# Redesigning a minibinder for carbonic anhydrase

The target is carbonic anhydrase from Methanomassiliicoccales.

Target sequence: MLVLKEPKIGNGTYVDPSSSILGDVTIGSGVYVAPNASIRADEPGSKIVIEDECNIQDNVIIHALSGSTVRVGVGSTLAHGCIVHGPCTIGKGCFIGFGSILFDCTLMDGCVVLHRALLTNSHISSSRLISNGAIIDGDLNGDGLPEVPEHHRRFADSVREMNVELASMYGRSRQDDMNRIIGGKQQIY

Starting binder: RVDASNMSRAELRELAKERVKRFREDLAEAEAAAGGDISEGDRSFFQALEISFMKQPLPFLNQ

Computed backbone of the complex, before any changes:
């Protein structure tokens, strides 16, 4: 019989009730997990670490293969419907666009992957921009990919800061409702 | 930096409104820094963050 470890979730993090979090999953503080996300470390030896201040949006799938880890670095955004399938390491302040798929990838800090990209078996250097619809299999560095413009970074940092505040506000409201239902006598109003 | 844990619902609504205003100001600044002629990549990125921020539930603005 396979017994899954219980997830660990930091203070000030909001997890929408519709999202599934299974197994050896650690979620830091100030994270927002939107509706219908699936975060599963449900294979032997798999592990998922979502560091502080990440934004995990609607319908995101994060799954780690047996013996592998998915790590999402501080302040990164996994945008609507993207798939991060381990083994994967995503650095700090990265943005993974709508519907993009990462499998067996390492992205260093500050990378921006735009929409519907497919990255496999790739190591991407810091602050690189991957275009809409890109298909990348293997490492690209330097002259192969443009750098993320500074105005992207400044704007993304500002959005991250605002999301952390919103996650705290939203999480308190939802946690109070759940505590009322789970932690005591059922109350009908 | 703002500790929301002890704020009333009315205070949370005002904070959310302020954050939406700040977001719009920061977006305008980023678009201006892009030089006004926004590339397709810039557009995709700015739109993604705008949609993500504005479409995340801001329950205090919807009530």
């Amino acid at each position: 019989m396979l017994v899954l470890k219980e997830p660990k979730i930091g203070n000030g993090t909001y997890v929408d009730p519709s999202s599934s979090i299974l197994g050896d999953v650690t979620i830091g503080s100030g994270v927002y997990v939107a509706p219908n996300a699936s975060i599963r470390a449900d294979e032997p030896g798999s592990k998922i670490v979502i560091e502080d201040e990440c934004n995990i949006q609607d319908n995101v799938i994060i799954h780690a293969l047996s013996g592998s880890t998915v790590r999402v670095g501080v302040g990164s955004t996994l945008a609507h419907g993207c798939i991060v399938h381990g083994p994967c390491t995503i650095g700090k302040g990265c943005f993974i666009g709508f519907g993009s798929i990462l499998f067996d990838c390492t992205l260093m800090d500050g990378c921006v992957v735009l929409h519907r990209a497919l990255l496999t078996n790739s190591h991407i250097s810091s602050s690189r921009l991957i275009s809409n619809g890109a298909i990348i299999d293997g490492d690209l560095n330097g002259d192969g990919l443009p750098e993320v413009p500074e105005h992207h970074r400044r704007f993304a940092d500002s959005v991250r800061e605002m999301n952390v505040e919103l996650a705290s506000m939203y999480g308190r409201s939802r946690q109070d409702d759940m505590n009322r239902i789970i932690g005591g006598k059922q109350q009908i109003y | 930096r703002v500790d929301a844990s002890n704020m009333s619902r009315a205070e949370l609504r005002e904070l959310a409104k302020e954050r939406v205003k700040r977001f719009r100001e920061d977006l305008a600044e980023a678009e201006a820094a892009a030089g006004g002629d926004i590339s397709e990549g810039d557009r995709s990125f700015f739109q993604a963050l705008e949609i993500s921020f504005m479409k995340q539930p801001l329950p205090f603005l919807n009530q």

All structures and binding effects here are model predictions, so experiments could show something different.

1. The interface after L12G+A48S+F60I is predicted to be less stable than that of the starting binder, which remains the current lead. The binder's L12, in its first helix, rests on the target's M169, and A48, in its second, lies against the target's F95 and F98. Glycine removes one greasy contact and serine brings a hydroxyl to the other, so either could hurt. F60 has no steady partner here, and the candidate has no reliable pose to inspect.

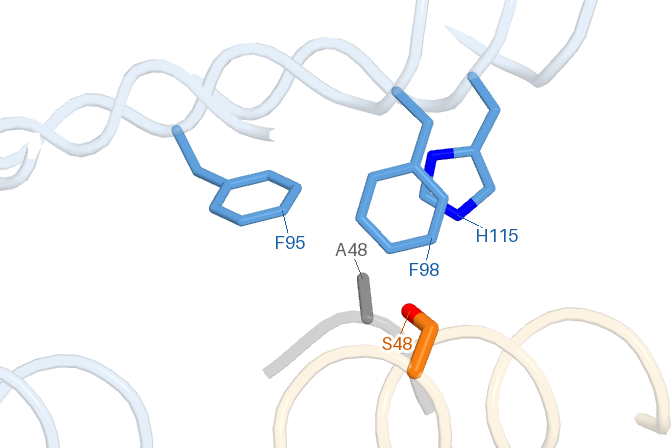
A48S near the target's F95, F98 and H115, overlaid on the earlier pose, with the old side chain gray, the new one orange and target residues blue. Only one of the repeated predictions is pictured each time, with dashes for its possible hydrogen bonds; some don't hold up in repeat predictions, and the text doesn't count them.

2. If you make V20F+A34S, predicted binding goes down. The binder's V20 has no regular contact with the target, while A34 sits against the target's H151. A bulky ring might disturb the binder's own packing, and serine favors a helix less than alanine does, but the model cannot place this candidate with confidence.

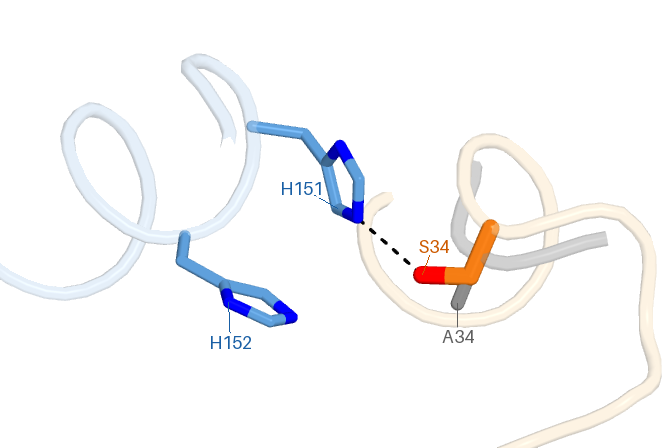
A34S beside the target's H151 and H152.

3. With R9Q+A34R+F46L, the modelled complex seems more loosely bound. The binder's R9 makes no lasting contact, but F46, in the second helix, nestles against the target's H151, H152 and F155. Leucine offers that aromatic cluster less surface, and arginine may crowd the spot beside H151 where alanine fitted. No clear pose emerges to test either idea.

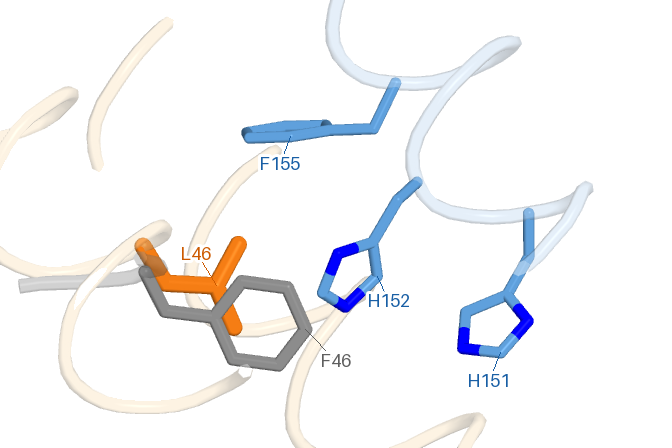
F46L with the target's H151, H152 and F155.

4. With R1K+R19Q+L58F in place, computed binding falls. In the current lead, the binder's R19 forms a salt bridge with the target's E165, L58 leans on the target's L166, and R1 has no settled partner. Neutral glutamine cannot keep the charge pair, which is one plausible cost, though the new pose is too uncertain to say.

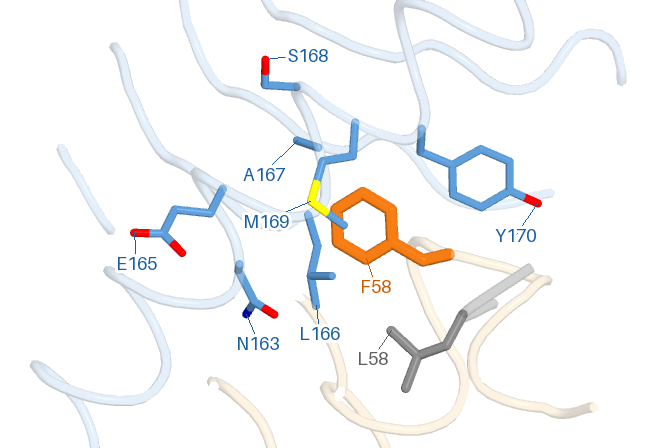
L58F overlaid on the earlier pose, near the target's L166, M169 and Y170.

5. The interface after E40L+D42L is expected to be less stable. Both mutations replace acids near the start of the binder's second helix. E40 has no consistent contact, but D42 hydrogen bonds to the target's H152, which a leucine side chain cannot do. That loss may matter, although again there is no dependable pose.

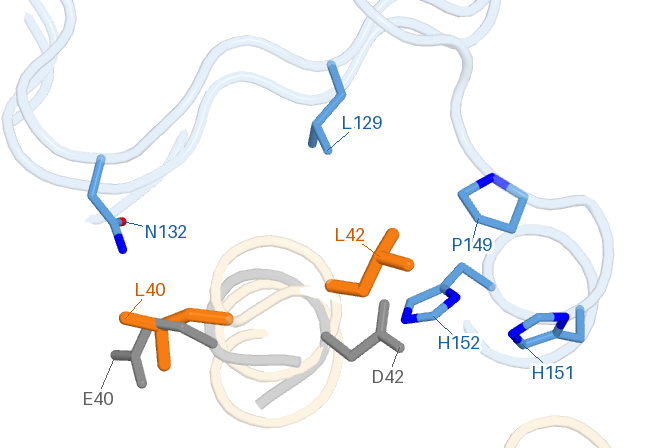
D42L and E40L near the target's N132, H151 and H152.

6. If you make S5E+D26E+F46W, modelled binding goes down. The binder's S5 only grazes the target's R172, whereas D26 lies on the target's F155 and hydrogen bonds to S158. A longer acid could overshoot that serine, and tryptophan could be too large for F46's place among the aromatic rings. The candidate's placement is unresolved, so both are guesses.

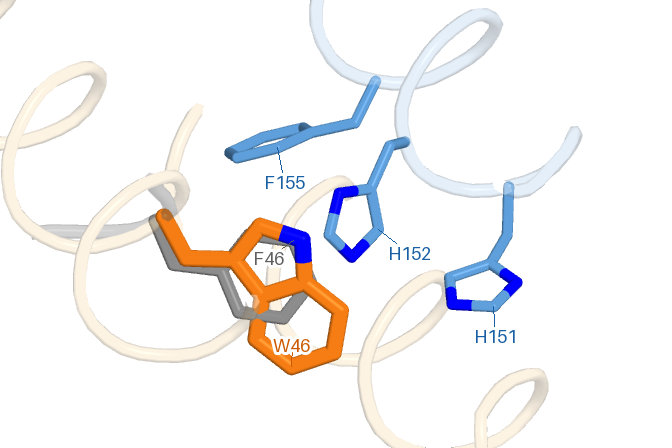
F46W against the target's H151, H152 and F155.

7. With S5R+R22K+L49M, the predicted complex seems more tightly bound, and this candidate becomes the current lead. The binder's R5 makes a backbone hydrogen bond to the target's R172, and nearby V2 gains one to the target's E165. K22 keeps arginine's contact with the target's M162, and flexible M49 fills much the same hydrophobic site as leucine, against the target's F95, F155 and V159. Better anchoring of the opening loop may help, but no mutation can be credited alone.

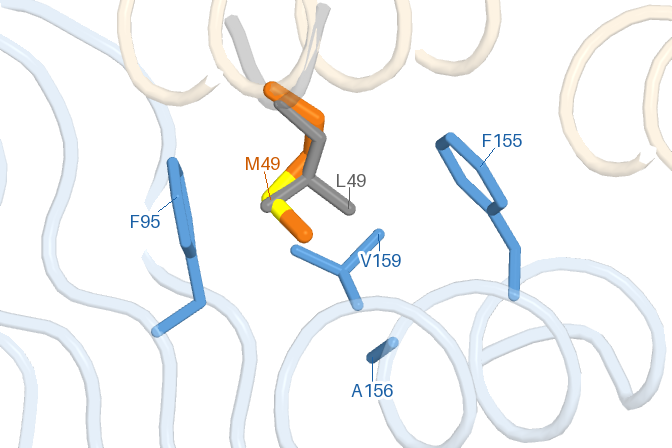
L49M among the target's F95, F155, A156 and V159.

8. With F60M in place, predicted binding falls sharply. In the current lead, the binder's F60, at the far end of the second helix, now lies against the target's M169 and Y170. With methionine there, the model no longer finds a convincing pose. This is the only mutation, so the flat, rigid ring probably supplies packing that a flexible hydrophobic chain cannot match.

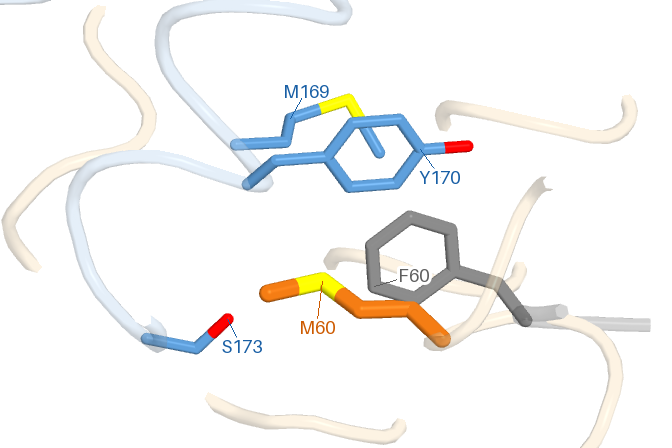
F60M near the target's M169, Y170 and S173.

9. The interface after L12K+G41D+D42Y is predicted to be more stable, and all three mutations carry forward. The binder's K12 still lies along the target's M169, while its charged tip reaches that residue's backbone and pairs with the target's D177. Where glycine hardly met the target, D41 contacts L114 and hydrogen bonds to S131 and N132. Y42 gives up hydrogen bonds to the target's H151 and H152 and instead packs against P149 and H152. The gain could be a net of helpful and harmful changes.

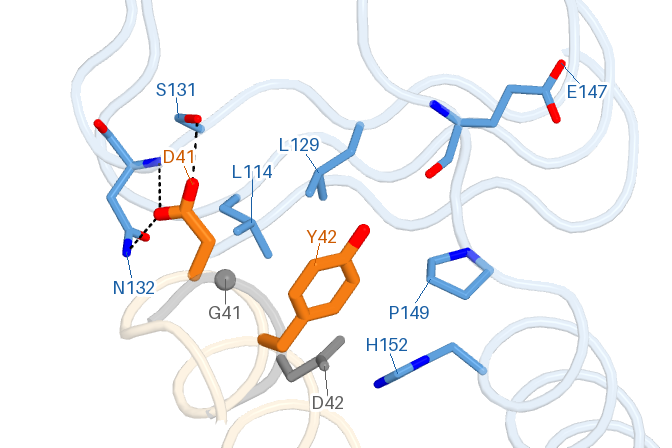
D42Y and G41D with the target's L114, S131, N132, P149 and H152.

10. If you make E40H, computed binding drops steeply. Both side chains merely brush the target's N132, so local contacts don't explain it. Further along the helix, the binder's A48 loses the target's F98, M49 loses V159, and K55 loses its salt bridge to the target's D58. Perhaps the acid helps hold the helix in position, since negative charge is favorable near a helix's beginning.

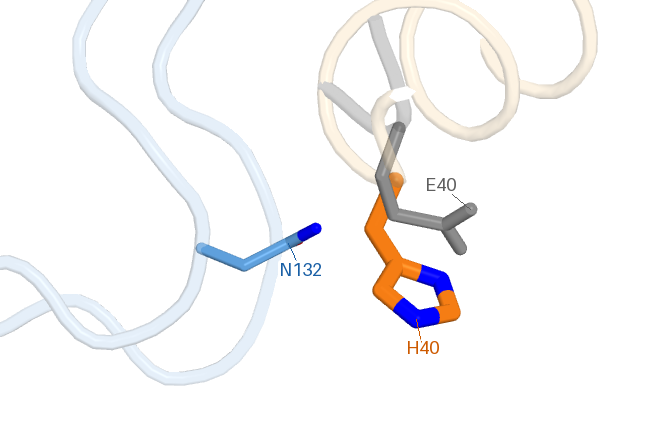
E40H beside the target's N132.

11. With P57W, the modelled complex seems more tightly bound, giving a new current lead. The binder's proline, late in the second helix, touched only the target's L166. Tryptophan spreads across the target's M162, E165, L166 and M169 and hydrogen bonds to N163. A broad ring with a hydrogen bond donor appears well suited to this largely greasy helix face, even though a few contacts elsewhere are lost.

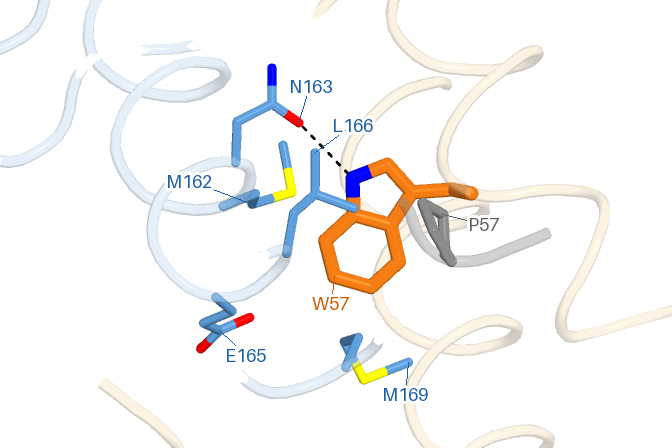
P57W against the target's M162, N163, E165, L166 and M169.

12. With A4R+R9D+P59E in place, predicted binding falls a long way. The binder's small A4 tucked against the target's S168 and M169, with a backbone hydrogen bond to S168. Arginine keeps none of this, and the binder's R1 loses its salt bridges to the target's E53 and E161. Position 9 stays out of contact. E59 gains hydrogen bonds to the target's Y32 and Y170 but sits near the like charge of the target's D58. A dislodged loop and charge repulsion may both contribute.

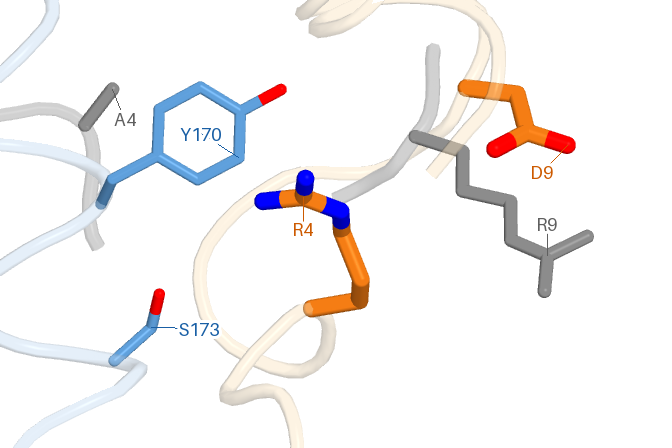
A4R and R9D, with the old binder overlaid on the new pose and the target's Y170 and S173 shown.

13. The interface after D3Q+S52N+Q56I is expected to be much less stable, with no trustworthy pose. The binder's D3 only skims the target's S168, but S52 hydrogen bonds to the target's Q57. The binder's Q56 contacts the target's Y32, Q57 and L166 and hydrogen bonds to N55 and, through backbone, Y170. Branched, nonpolar isoleucine seems a poor match for that partly polar site, and asparagine may also fit less well than serine.

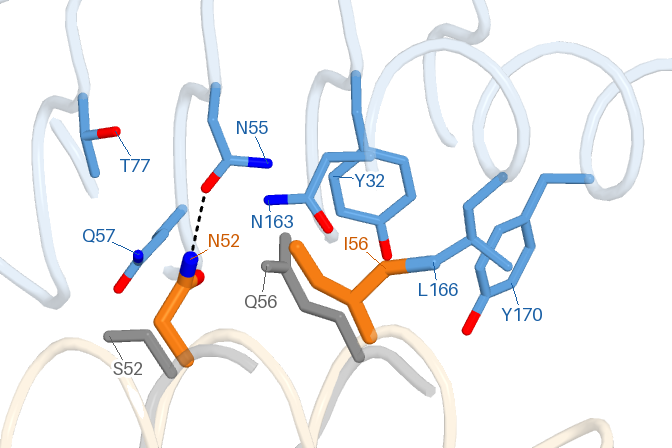
Q56I and S52N near the target's Y32, N55, Q57, L166 and Y170.

14. If you make I38L+Y42D, predicted binding goes up, and this becomes the current lead. Position 38, in the binder's connecting loop, has no stable target contact with either residue. Restoring D42 trades tyrosine's packing on the target's L129 and P149, and its bond to the E147 backbone, for a hydrogen bond to H152. Neighboring D41 picks up L129. This suggests that tyrosine was not the source of candidate 9's gain, though I38L clouds the comparison.

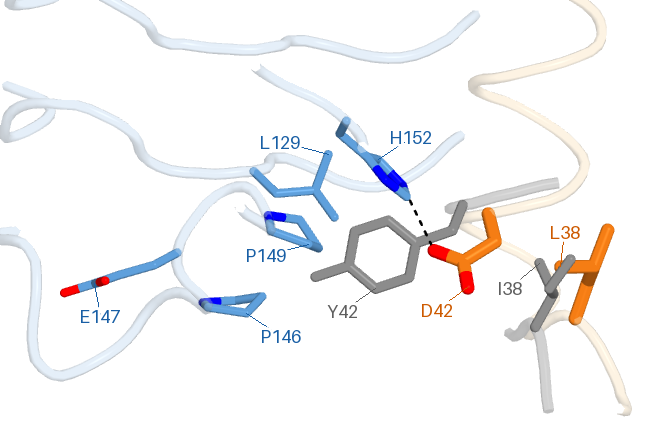
Y42D and I38L with the target's L129, E147, P149 and H152.

15. With D3T+R19H+D42F, the computed complex seems far more loosely bound. The binder's T3 loses a faint contact with the target's S168, and H19 keeps neither arginine's salt bridge to E165 nor its packing on M162. F42 leaves the target's H152 for R116, and the binder as a whole shifts. Removing polar anchors from both helices may be what lets it move.

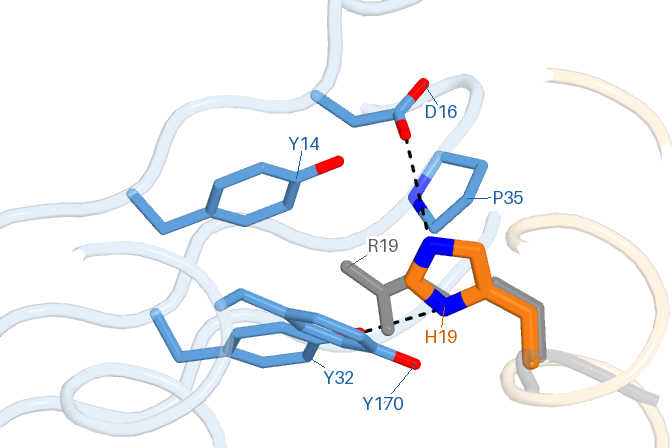
R19H, with the old binder overlaid on the new pose, near the target's Y14, D16, Y32 and Y170.

16. With R5T+K12Y+W57L in place, modelled binding falls heavily. The binder's T5 lacks the backbone hydrogen bond that R5 now makes to the target's S173. Y12 still covers the target's M169 but loses lysine's bonds to the M169 and G171 backbone. L57 scarcely reaches the target's L166 and M169, leaving most of tryptophan's patch bare. All three thin out contacts in the same region and may share the cost.

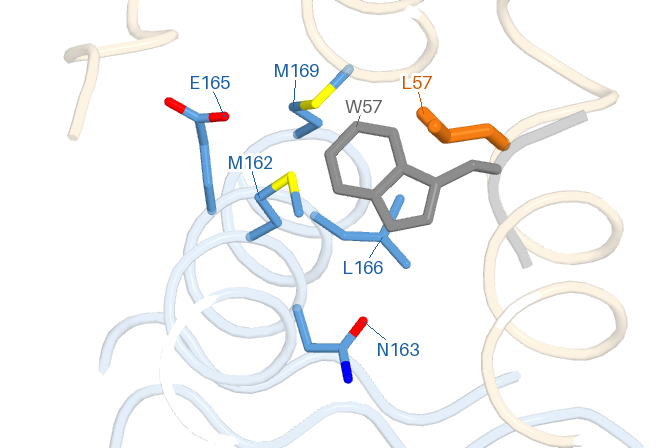
W57L facing the target's M162, N163, E165, L166 and M169.

17. The interface after K22M+S52F+W57K is predicted to be far less stable. The binder's M22 keeps the contact with the target's M162. F52 touches the target's Y32, N55, Q57, H80 and L166, much more than serine did, yet the binder's Q56 loses its bond to N55. K57 makes only glancing contact with the target's L166 and M169. Either the new ring crowds a polar site, or its packing fails to make up for the missing tryptophan, or both.

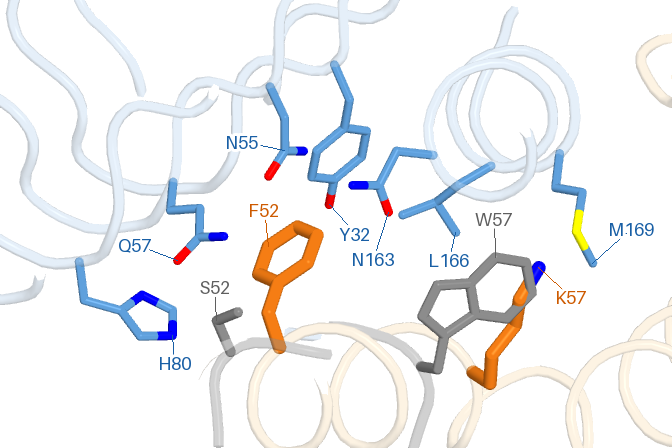
S52F and W57K among the target's Y32, N55, Q57, H80, L166 and M169.

18. If you make R5M+F60Y, expected binding goes down a great deal. The binder's M5 loses the backbone bond to the target's S173, while A4 lets go of S168 and K12 loses its bond to the M169 backbone. Y60 keeps the target's Y170 but swaps M169 for L166. The opening loop seems to loosen, though either mutation could be responsible.

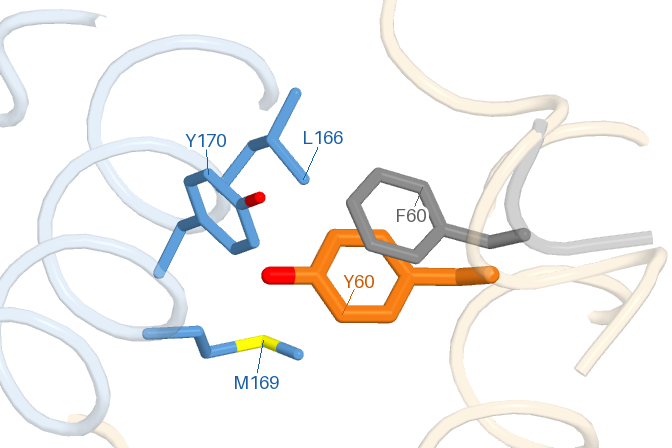
F60Y with the target's L166, M169 and Y170.

The best design overall is candidate 14, which has a confidently modelled interface and is predicted to bind far better than the start. It carries S5R+L12K+R22K+I38L+G41D+L49M+P57W.

Final binder: RVDARNMSRAEKRELAKERVKKFREDLAEAEAAAGGDLSEDDRSFFQAMEISFMKQWLPFLNQ

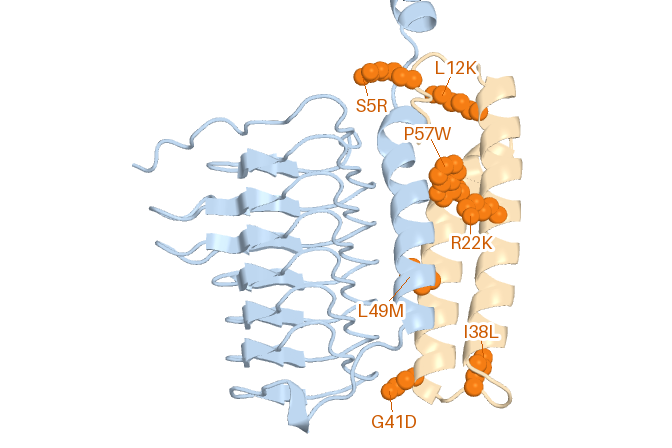
The final complex, with the target pale blue, the binder pale orange and side chains that differ from the start as orange spheres.

For this target, the predictions favor broad hydrophobic coverage of the helix running from H151 to Y170. The clearest evidence comes from single mutations: the binder does best with tryptophan at 57, across the target's M162, L166 and M169, and phenylalanine at 60, against M169 and Y170. The binder's F23, F45, F46 and M49 cover the target's L114, H152, F155 and V159, and small A48 fits against F95 and F98, though these positions were never varied alone.

Around that core, the predictions favor polar anchors. These include the binder's R19 for the target's E165, D26 for S158, D41 for S131, D42 for H152 and Q56 for N55, plus K12 for the backbone of M169 and G171. The opening loop holds best with small A4 and with arginines at 1 and 5, and E40 is worth keeping despite its slight contact.

The predictions argue against methionine at 60 and histidine at 40. Less firmly, since the mutations came in groups, they discourage shrinking W57, adding bulk at 4 or 52, removing the charge at 19 or 42, and placing an acid near the target's D58.